# A minibinder on an Arcobacteraceae acyl-CoA thioesterase, substitution by substitution

The starting design is a small, mostly helical binder that lays its first helix and a short strand against the target, an acyl-CoA thioesterase from Arcobacteraceae. All structures and changes in binding described here come from prediction, not experiment.

Target sequence: MAKEKRDLPTKVKLTMLMTPSMANFSGVNVHGGEILKLLDQVAYACATQYCKTYVVTLSSDLVLFKNPIKVGSLVTFKAKINYTGTTSMEIGIKVISTDVKTKEKIHTNTCYFTMISVDENMKPKPVPKYIPITKKEKQRYKGALKRRKFRENLQNKS

Starting binder: GLRAMRYRLKDRLGSLLDAFRARNAGRPIDASALKVDLSPEALRTPEGFERAVQDFRDQLDAAEREARQ

Co-folded model of the target and the binder:
Amino acid sequence: MAKEKRDLPTKVKLTMLMTPSMANFSGVNVHGGEILKLLDQVAYACATQYCKTYVVTLSSDLVLFKNPIKVGSLVTFKAKINYTGTTSMEIGIKVISTDVKTKEKIHTNTCYFTMISVDENMKPKPVPKYIPITKKEKQRYKGALKRRKFRENLQNKS
Amino acid sequence: GLRAMRYRLKDRLGSLLDAFRARNAGRPIDASALKVDLSPEALRTPEGFERAVQDFRDQLDAAEREARQ
């Protein structure tokens, strides 16, 4: 039998210290653009690790949380495969800031990326099917289906 | 090229998000998903780039209106 998708890596974690060079206009908060760029990199890593091909990003959904990320904090990006279509994948990423002094963790962002597997000619290529097992995995899968449908509606005039 | 456009887009959207958070500090904000079209087709031209920025701004404005009701 061909190797099943549950043996494939479905998660990526990246932890980085936020430095002063990453600050926004306030001098004390990390610029949102720095966070969005890191999200893009982690999404790519998670998707390409899973499907073993090059990938192209089609869209992103960013869930707003009110707390900015402070310079000097330790930031962790936790990426997971939520859903696969025939050639597409949804990657969900949580962004958690850790205060190095108190060790307190604050959930600051969630982002969802729609990625397409492609061959060397930029043609869509099938991905291994992701099957959710646990209740939480099934919830994330269902959420991904809703986001996919909503994105399709955004391609139409509102 | 396209990689540069995507990089510039993240900077522009990040700045909008930072400004949004600053002017809504201390206010409960609904955790609404902001939709961003990152396809190569959408970002091929300067017009497509600016449309993506404006769409994001419009979504932030809508989220702000919802939070203030």
């Amino acid at each position: 039998m061909a190797k099943e998708k549950r043996d494939l890596p479905t998660k990526v974690k990246l932890t980085m210290l936020m430095t002063p060079s990453m600050a926004n206009f306030s001098g004390v908060n990390v610029h949102g653009g720095e966070i969005l760029k890191l999200l893009d990199q982690v999404a790519y890593a998670c998707a390409t690790q899973y499907c073993k091909t090059y990938v192209v990003t089609l869209s992103s959904d960013l869930v707003l949380f009110k707390n900015p990320i402070k310079v000097g904090s330790l930031v962790t990006f936790k990426a997971k495969i939520n859903y696969t279509g025939t050639t597409s994948m949804e990657i969900g990423i949580k962004v958690i800031s850790t205060d190095v002094k108190t060790k307190e963790k604050i959930h600051t962002n969630t982002c969802y990326f729609t990625m397409i597997s492609v061959d060397e000619n930029m043609k869509p290529k099938p991905v291994p099917k992701y099957i959710p097992i646990t209740k939480k995995e099934k919830q994330r899968y269902k959420g991904a289906l809703k986001r996919r449908k909503f994105r399709e509606n955004l391609q139409n005039k509102s | 090229g396209l990689r540069a456009m995507r990089y510039r887009l993240k900077d522009r959207l990040g700045s909008l998000l930072d400004a949004f958070r600053a002017r809504n500090a201390g206010r409960p904000i609904d955790a609404s998903a902001l939709k961003v079209d990152l396809s190569p087709e959408a970002l091929r031209t300067p017009e497509g780039f600016e449309r993506a920025v404006q769409d994001f701004r419009d979504q932030l404005d809508a989220a702000e209106r919802e939070a203030r009701q």

The binder's first helix meets the target helix bearing Leu36, Lys37 and Asp40, then continues past the target's His31, Asn24 and Phe25. Binder residues 32 to 39 run alongside the target strand from Leu58 to Leu64, pairing backbone to backbone. Each mutant is compared with its parent, the best design up to that point.

## Lysine 10 to arginine

Lys10, in the binder's first helix, rests against the target's Leu36 and Lys37. Taken alone, the arginine mutant may well bind far less tightly than the parent, and it is set aside. The prediction cannot place it reliably on the target, so no contacts explain the loss. Keeping the charge is evidently not enough.

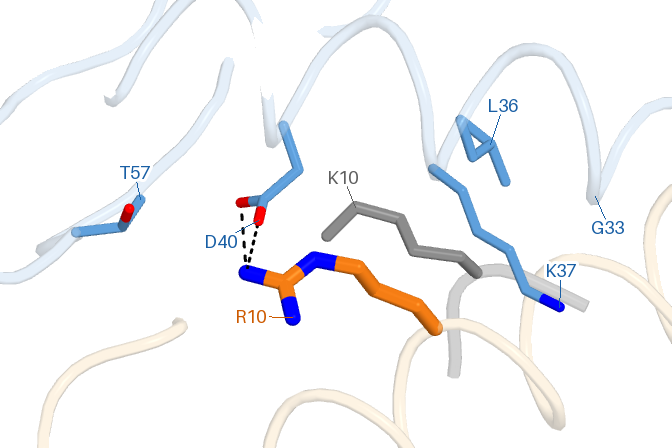
Lysine 10 to arginine near the target's Leu36, Lys37 and Asp40, with the old side chain gray, the new one orange and target residues blue. Dashes in these pictures mark polar contacts in a single prediction; the text goes by what most predictions agree on, which may be fewer bonds.

## Leucine 38 to histidine

Binder Leu38, in the loop after the strand, lies on the target's Thr57 and Ser59 and hydrogen-bonds through its backbone to Leu58. Histidine leaves predicted binding about where it was, so leucine stays. The ring keeps those contacts and adds a hydrogen bond to target Ser60, while binder Arg6 loses its bond to Thr57. This partly polar surface seems to accept either side chain.

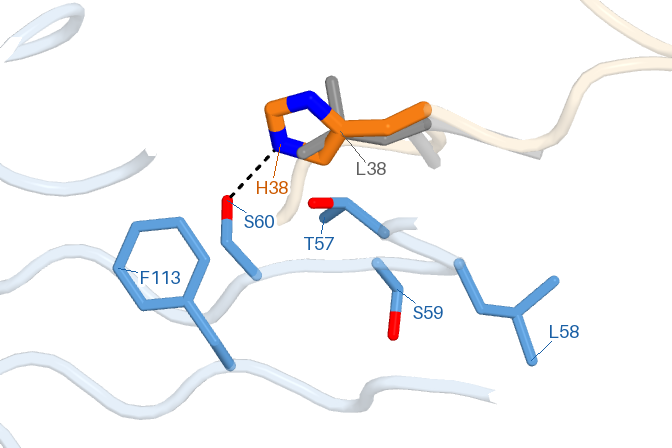
Leucine 38 to histidine beside the target's Thr57, Leu58, Ser59 and Ser60.

## Lysine 35 to histidine

Lys35, on the binder's strand, forms a salt bridge with target Asp61 and leans on Phe150. With histidine, predicted affinity improves, and this mutant becomes the parent. His35 hydrogen-bonds to Asp61 instead, while binder Arg6 loses its salt bridge to target Asp40 and a hydrogen bond to Thr57. The contacts alone do not explain the gain. Possibly a mostly neutral ring sits more comfortably than lysine near the target's Arg147 and Arg151.

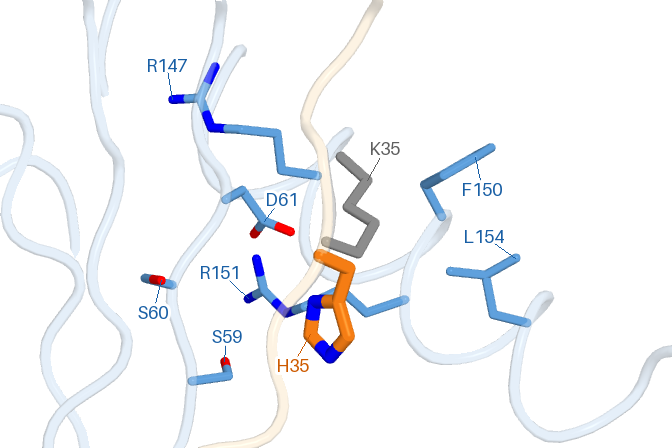
Lysine 35 to histidine with the target's Asp61, Arg147, Phe150, Arg151 and Leu154.

## Glycine 14 to aspartate

Gly14, in the binder's first helix, only grazes the target's His31, Gly32, Gly33 and Leu36. Introducing aspartate sharply decreases predicted affinity, and glycine is kept. No trustworthy bound arrangement emerges. The helix probably passes too close to the target backbone here to leave room for the side chain, especially a charged one.

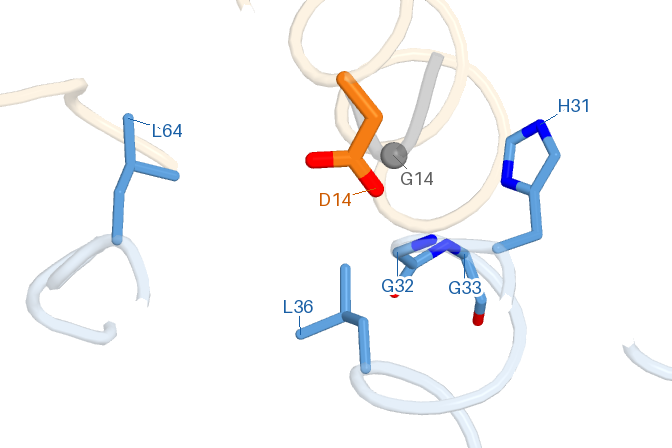
Glycine 14 to aspartate facing the target's His31, Gly32, Gly33 and Leu36.

## Glutamate 41 to alanine

Glu41, in the binder's second helix, has no lasting contact with the target. With alanine, modelled binding is maintained, and the parent stands. Alanine makes no steady contact either, so the position probably matters little to the interface.

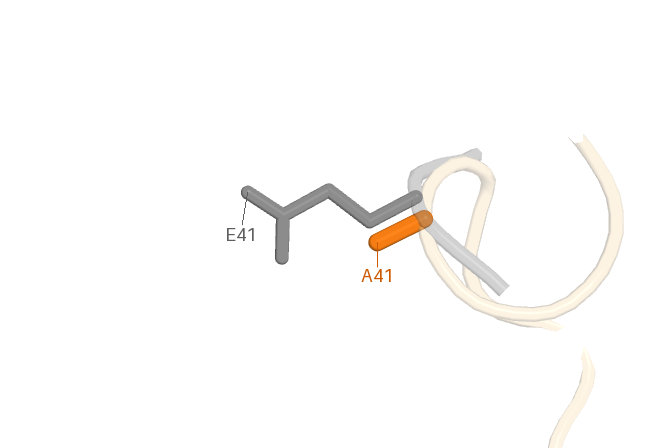
Glutamate 41 to alanine, with no target residue near enough to draw.

## Arginine 6 to glutamine

In this parent, binder Arg6 hydrogen-bonds to the backbone of target Thr57. The glutamine mutant is expected to bind about as tightly, and arginine stays. Glutamine makes the same bond, which suggests that a neutral polar group serves here. Elsewhere, binder Arg3 gains contact with target Tyr44, and binder Pro40 loses contact with target Val56.

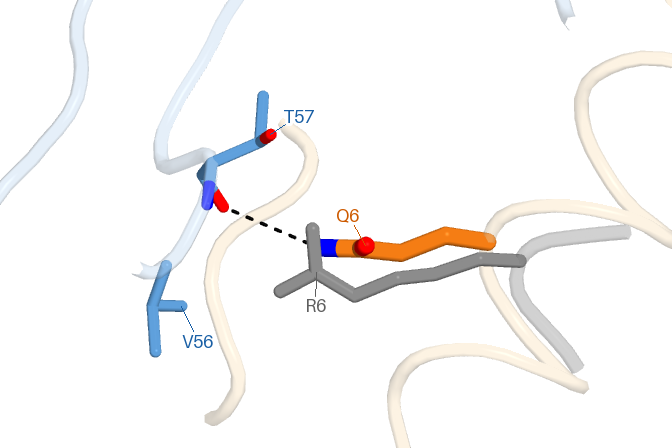
Arginine 6 to glutamine next to the target's Val56 and Thr57.

## Lysine 10 to tyrosine

Binder Lys10 now lies across the target's Leu36, Lys37 and Asp40, forming a salt bridge with the aspartate. Tyrosine pushes predicted binding strongly upward, and this mutant, which retains His35, becomes the parent.

The ring covers the same residues and hydrogen-bonds to Asp40. Around it, binder Arg6 regains its salt bridge to Asp40 and settles on target Thr57, and binder Tyr7 reaches Asp40, although binder Asp18 loses contact with target His31. Tyrosine likely suits this mixed patch by offering a broad face to Leu36 and the aliphatic stem of Lys37, plus a hydroxyl for Asp40, without putting a positive charge beside Lys37.

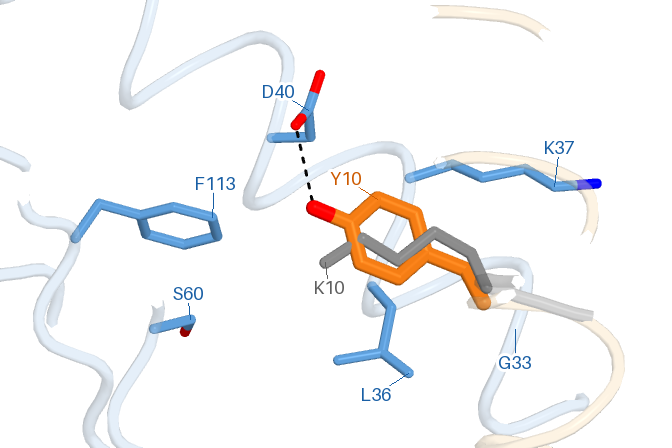
Lysine 10 to tyrosine among the target's Leu36, Lys37, Asp40 and Phe113.

## Valine 36 to methionine

Binder Val36 pairs through its backbone with target Ser60. Predicted affinity is essentially unaltered by methionine, so valine remains. The longer side chain reaches the target's Leu36 and Ser60, and binder Tyr7 gains a hydrogen bond to Asp40, but binder Leu38 loses contact with target Phe113. These shifts may cancel, and the backbone pairing survives.

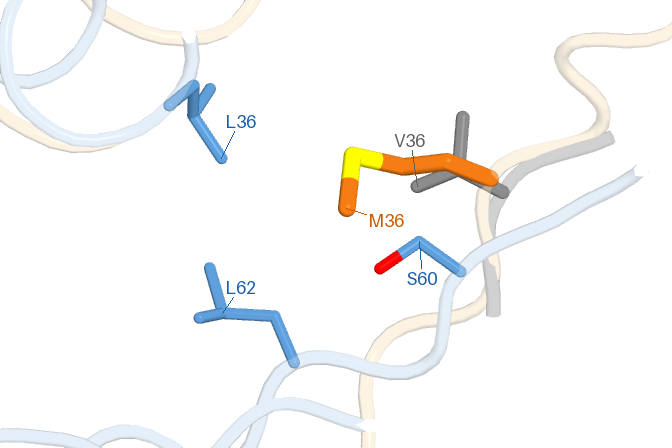
Valine 36 to methionine near the target's Leu36, Ser60 and Leu62.

## Tyrosine 7 to phenylalanine

Binder Tyr7 rests on the target's Lys37 and Asp40 and hydrogen-bonds to Gln41. Introducing phenylalanine leaves computed affinity about unchanged, and tyrosine is retained. The ring still touches all of these residues without the hydrogen bond, so the hydroxyl appears dispensable.

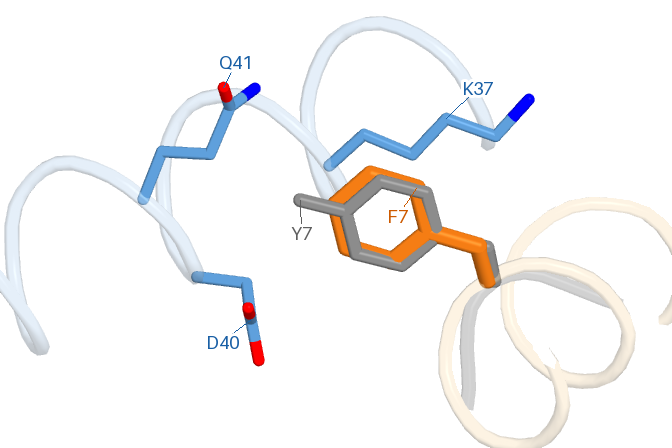
Tyrosine 7 to phenylalanine against the target's Lys37, Asp40 and Gln41.

## Serine 15 to asparagine

Ser15, in the binder's first helix, hydrogen-bonds to target His31. With asparagine, predicted binding holds steady, and the parent is kept. Asparagine preserves the bond and binder Asp18 returns to His31, so this looks like an even exchange of small polar groups.

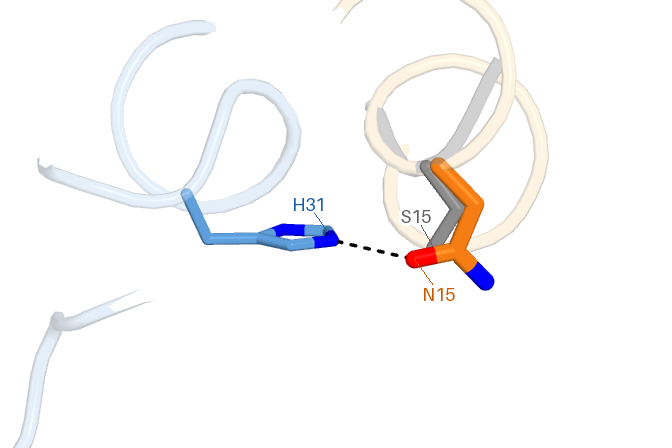
Serine 15 to asparagine beside the target's His31.

## Tyrosine 10 to aspartate

Binder Tyr10 spans the target's Leu36, Lys37 and Asp40, with a hydrogen bond to Asp40. The aspartate mutant is predicted to bind far less tightly, so tyrosine stays. The short side chain lies against Leu36 only and brings a negative charge close to Asp40. Binder Tyr7 also loses its hold on the target's Asp40 and Gln41. Repulsion and lost packing probably both contribute.

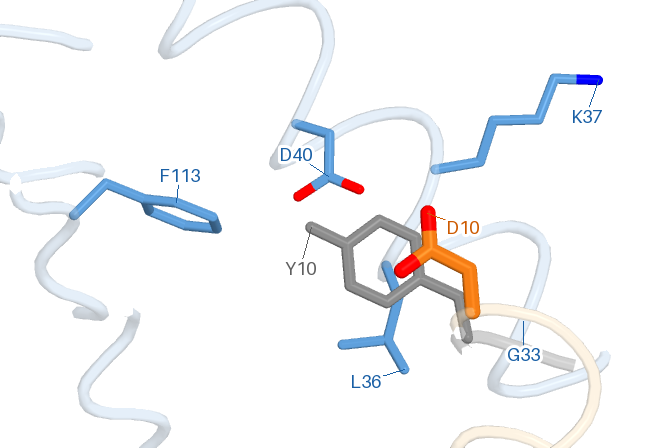
Tyrosine 10 to aspartate near the target's Leu36, Lys37 and Asp40.

## Arginine 21 to leucine

Binder Arg21 hydrogen-bonds to the backbone of target Phe65 and leans on Pro68. Leucine moves modelled binding neither up nor down to speak of, and is not adopted. It merely brushes Phe65, which suggests that the arginine's contacts with this loop add little overall.

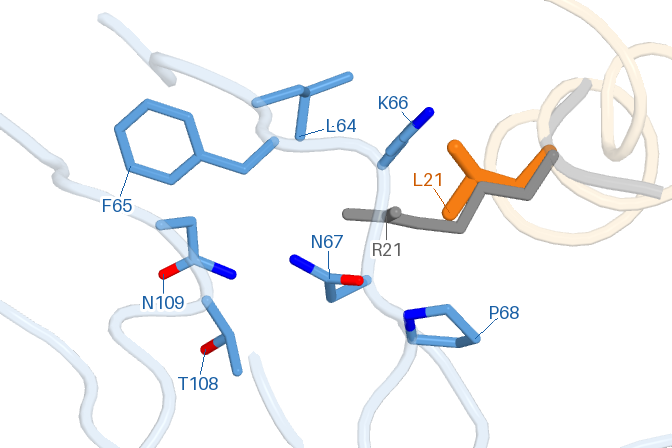
Arginine 21 to leucine by the target's Leu64, Phe65, Pro68 and Asn109.

## Serine 15 to histidine

Binder Ser15 still has its hydrogen bond to target His31. Predicted affinity with histidine is much the same, and serine remains. The ring makes only glancing contact with the target's Phe25 and His31. The bond that serine and asparagine share therefore seems optional.

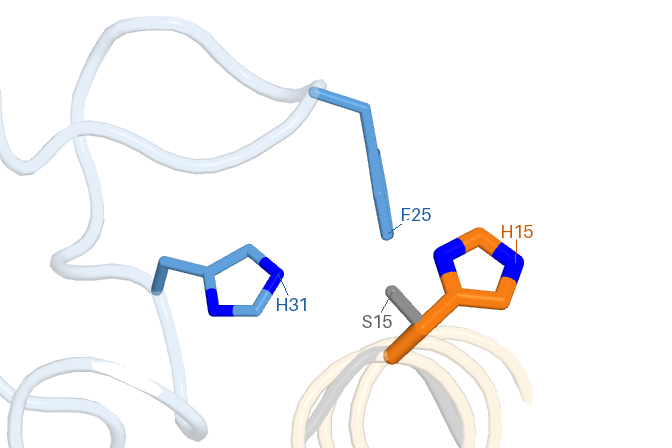
Serine 15 to histidine near the target's Phe25 and His31.

## Glycine 14 to asparagine

Binder Gly14 sits just off the target's His31, Gly32, Gly33 and Leu36. Introducing asparagine decreases predicted affinity, and the parent stands. The amide presses against His31, Gly32 and Gly33 and hydrogen-bonds to the Gly32 backbone. However, binder Ser15 and Asp18 lose their hydrogen bonds to the target's His31 and Asn24, respectively. Since this neutral side chain also costs something, crowding is a plausible explanation, with aspartate's charge perhaps compounding it.

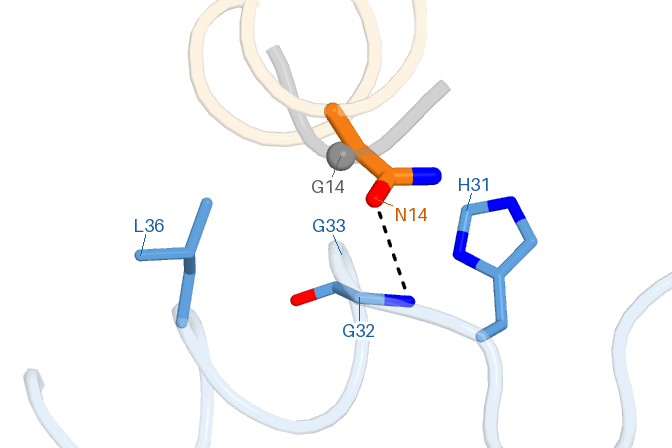
Glycine 14 to asparagine facing the target's His31, Gly32, Gly33 and Leu36.

## Isoleucine 29 to glutamate

Ile29, in a binder loop, skims the target's Leu64 and Lys66. With glutamate, binding is expected to be maintained, and isoleucine is kept. No steady salt bridge to Lys66 forms, perhaps because the position is too peripheral. Binder Ser32 pairs with the backbone of target Leu64 and binder Asp18 touches target His31, without evident benefit.

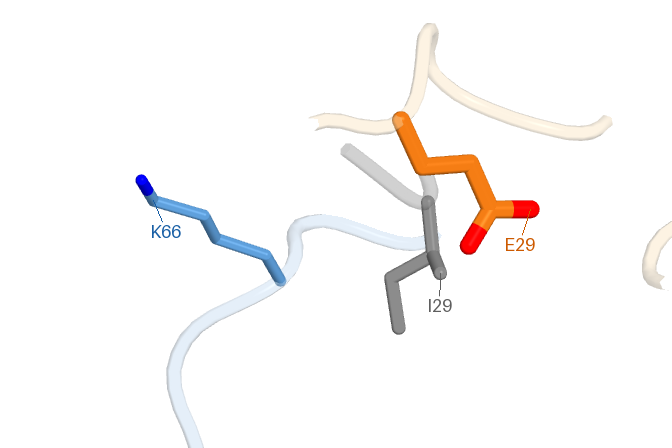
Isoleucine 29 to glutamate near the target's Lys66.

## Alanine 31 to leucine

Ala31, in the same binder loop, lightly touches the target's Val63 and Leu64. The leucine mutant may well bind about as tightly as the parent, and alanine stays. Leucine does settle against Leu64, but binder Leu17 and Leu34 already contact that residue, so further cover may add little.

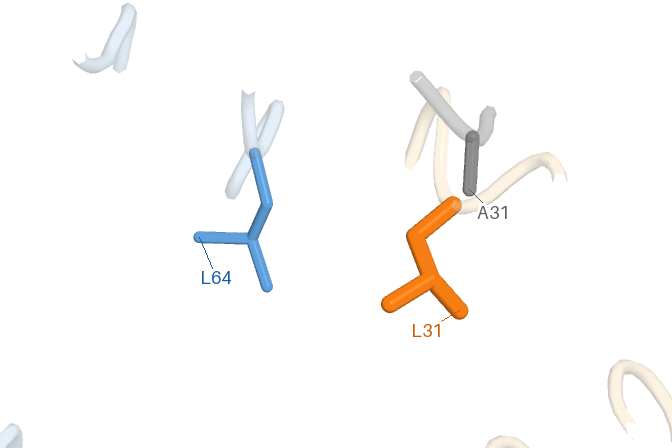
Alanine 31 to leucine against the target's Leu64.

## What this target asks of a binder

The best design carries lysine 35 to histidine and lysine 10 to tyrosine. It is predicted to bind far better than the starting design, with a confidently modelled interface.

Final binder: GLRAMRYRLYDRLGSLLDAFRARNAGRPIDASALHVDLSPEALRTPEGFERAVQDFRDQLDAAEREARQ

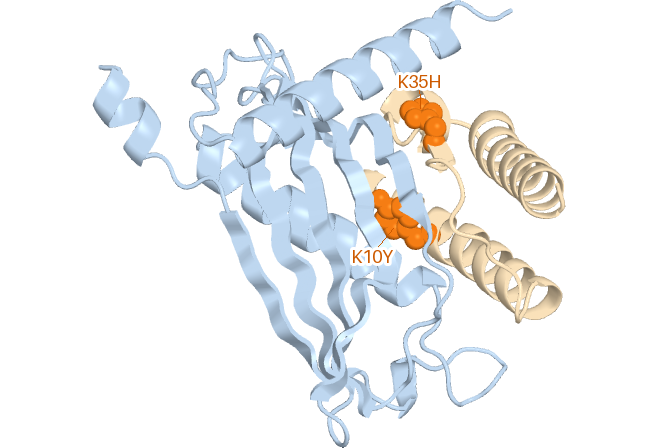
The final complex, with the target pale blue, the binder pale orange and the side chains that differ from the start as orange spheres.

The predictions favor tyrosine at binder position 10, covering the target's Leu36 and Lys37 and hydrogen-bonding to Asp40. Beside it, either tyrosine or phenylalanine serves at position 7, and binder Asp11 forms a salt bridge with Lys37. At position 14 they favor glycine, probably because it lets the helix lie close to the target's Gly32 and Gly33. At position 35 they prefer histidine to lysine; in the final model it bonds to target Asp61 and rests on Arg151 and Leu154.

Binder residues 34, 36, 38 and 39 pair with the target strand through their backbones, while binder Leu17, Leu34 and Phe56 cover the target's Leu64 and Leu62. These features appear worth preserving, though no mutant removes them directly.

The predictions argue against arginine or aspartate at binder position 10, and against aspartate or asparagine at 14. Positions 6, 15, 21, 29, 31, 36, 38 and 41 tolerate the substitutions tried, but none brings a clear predicted gain, even where it adds a contact.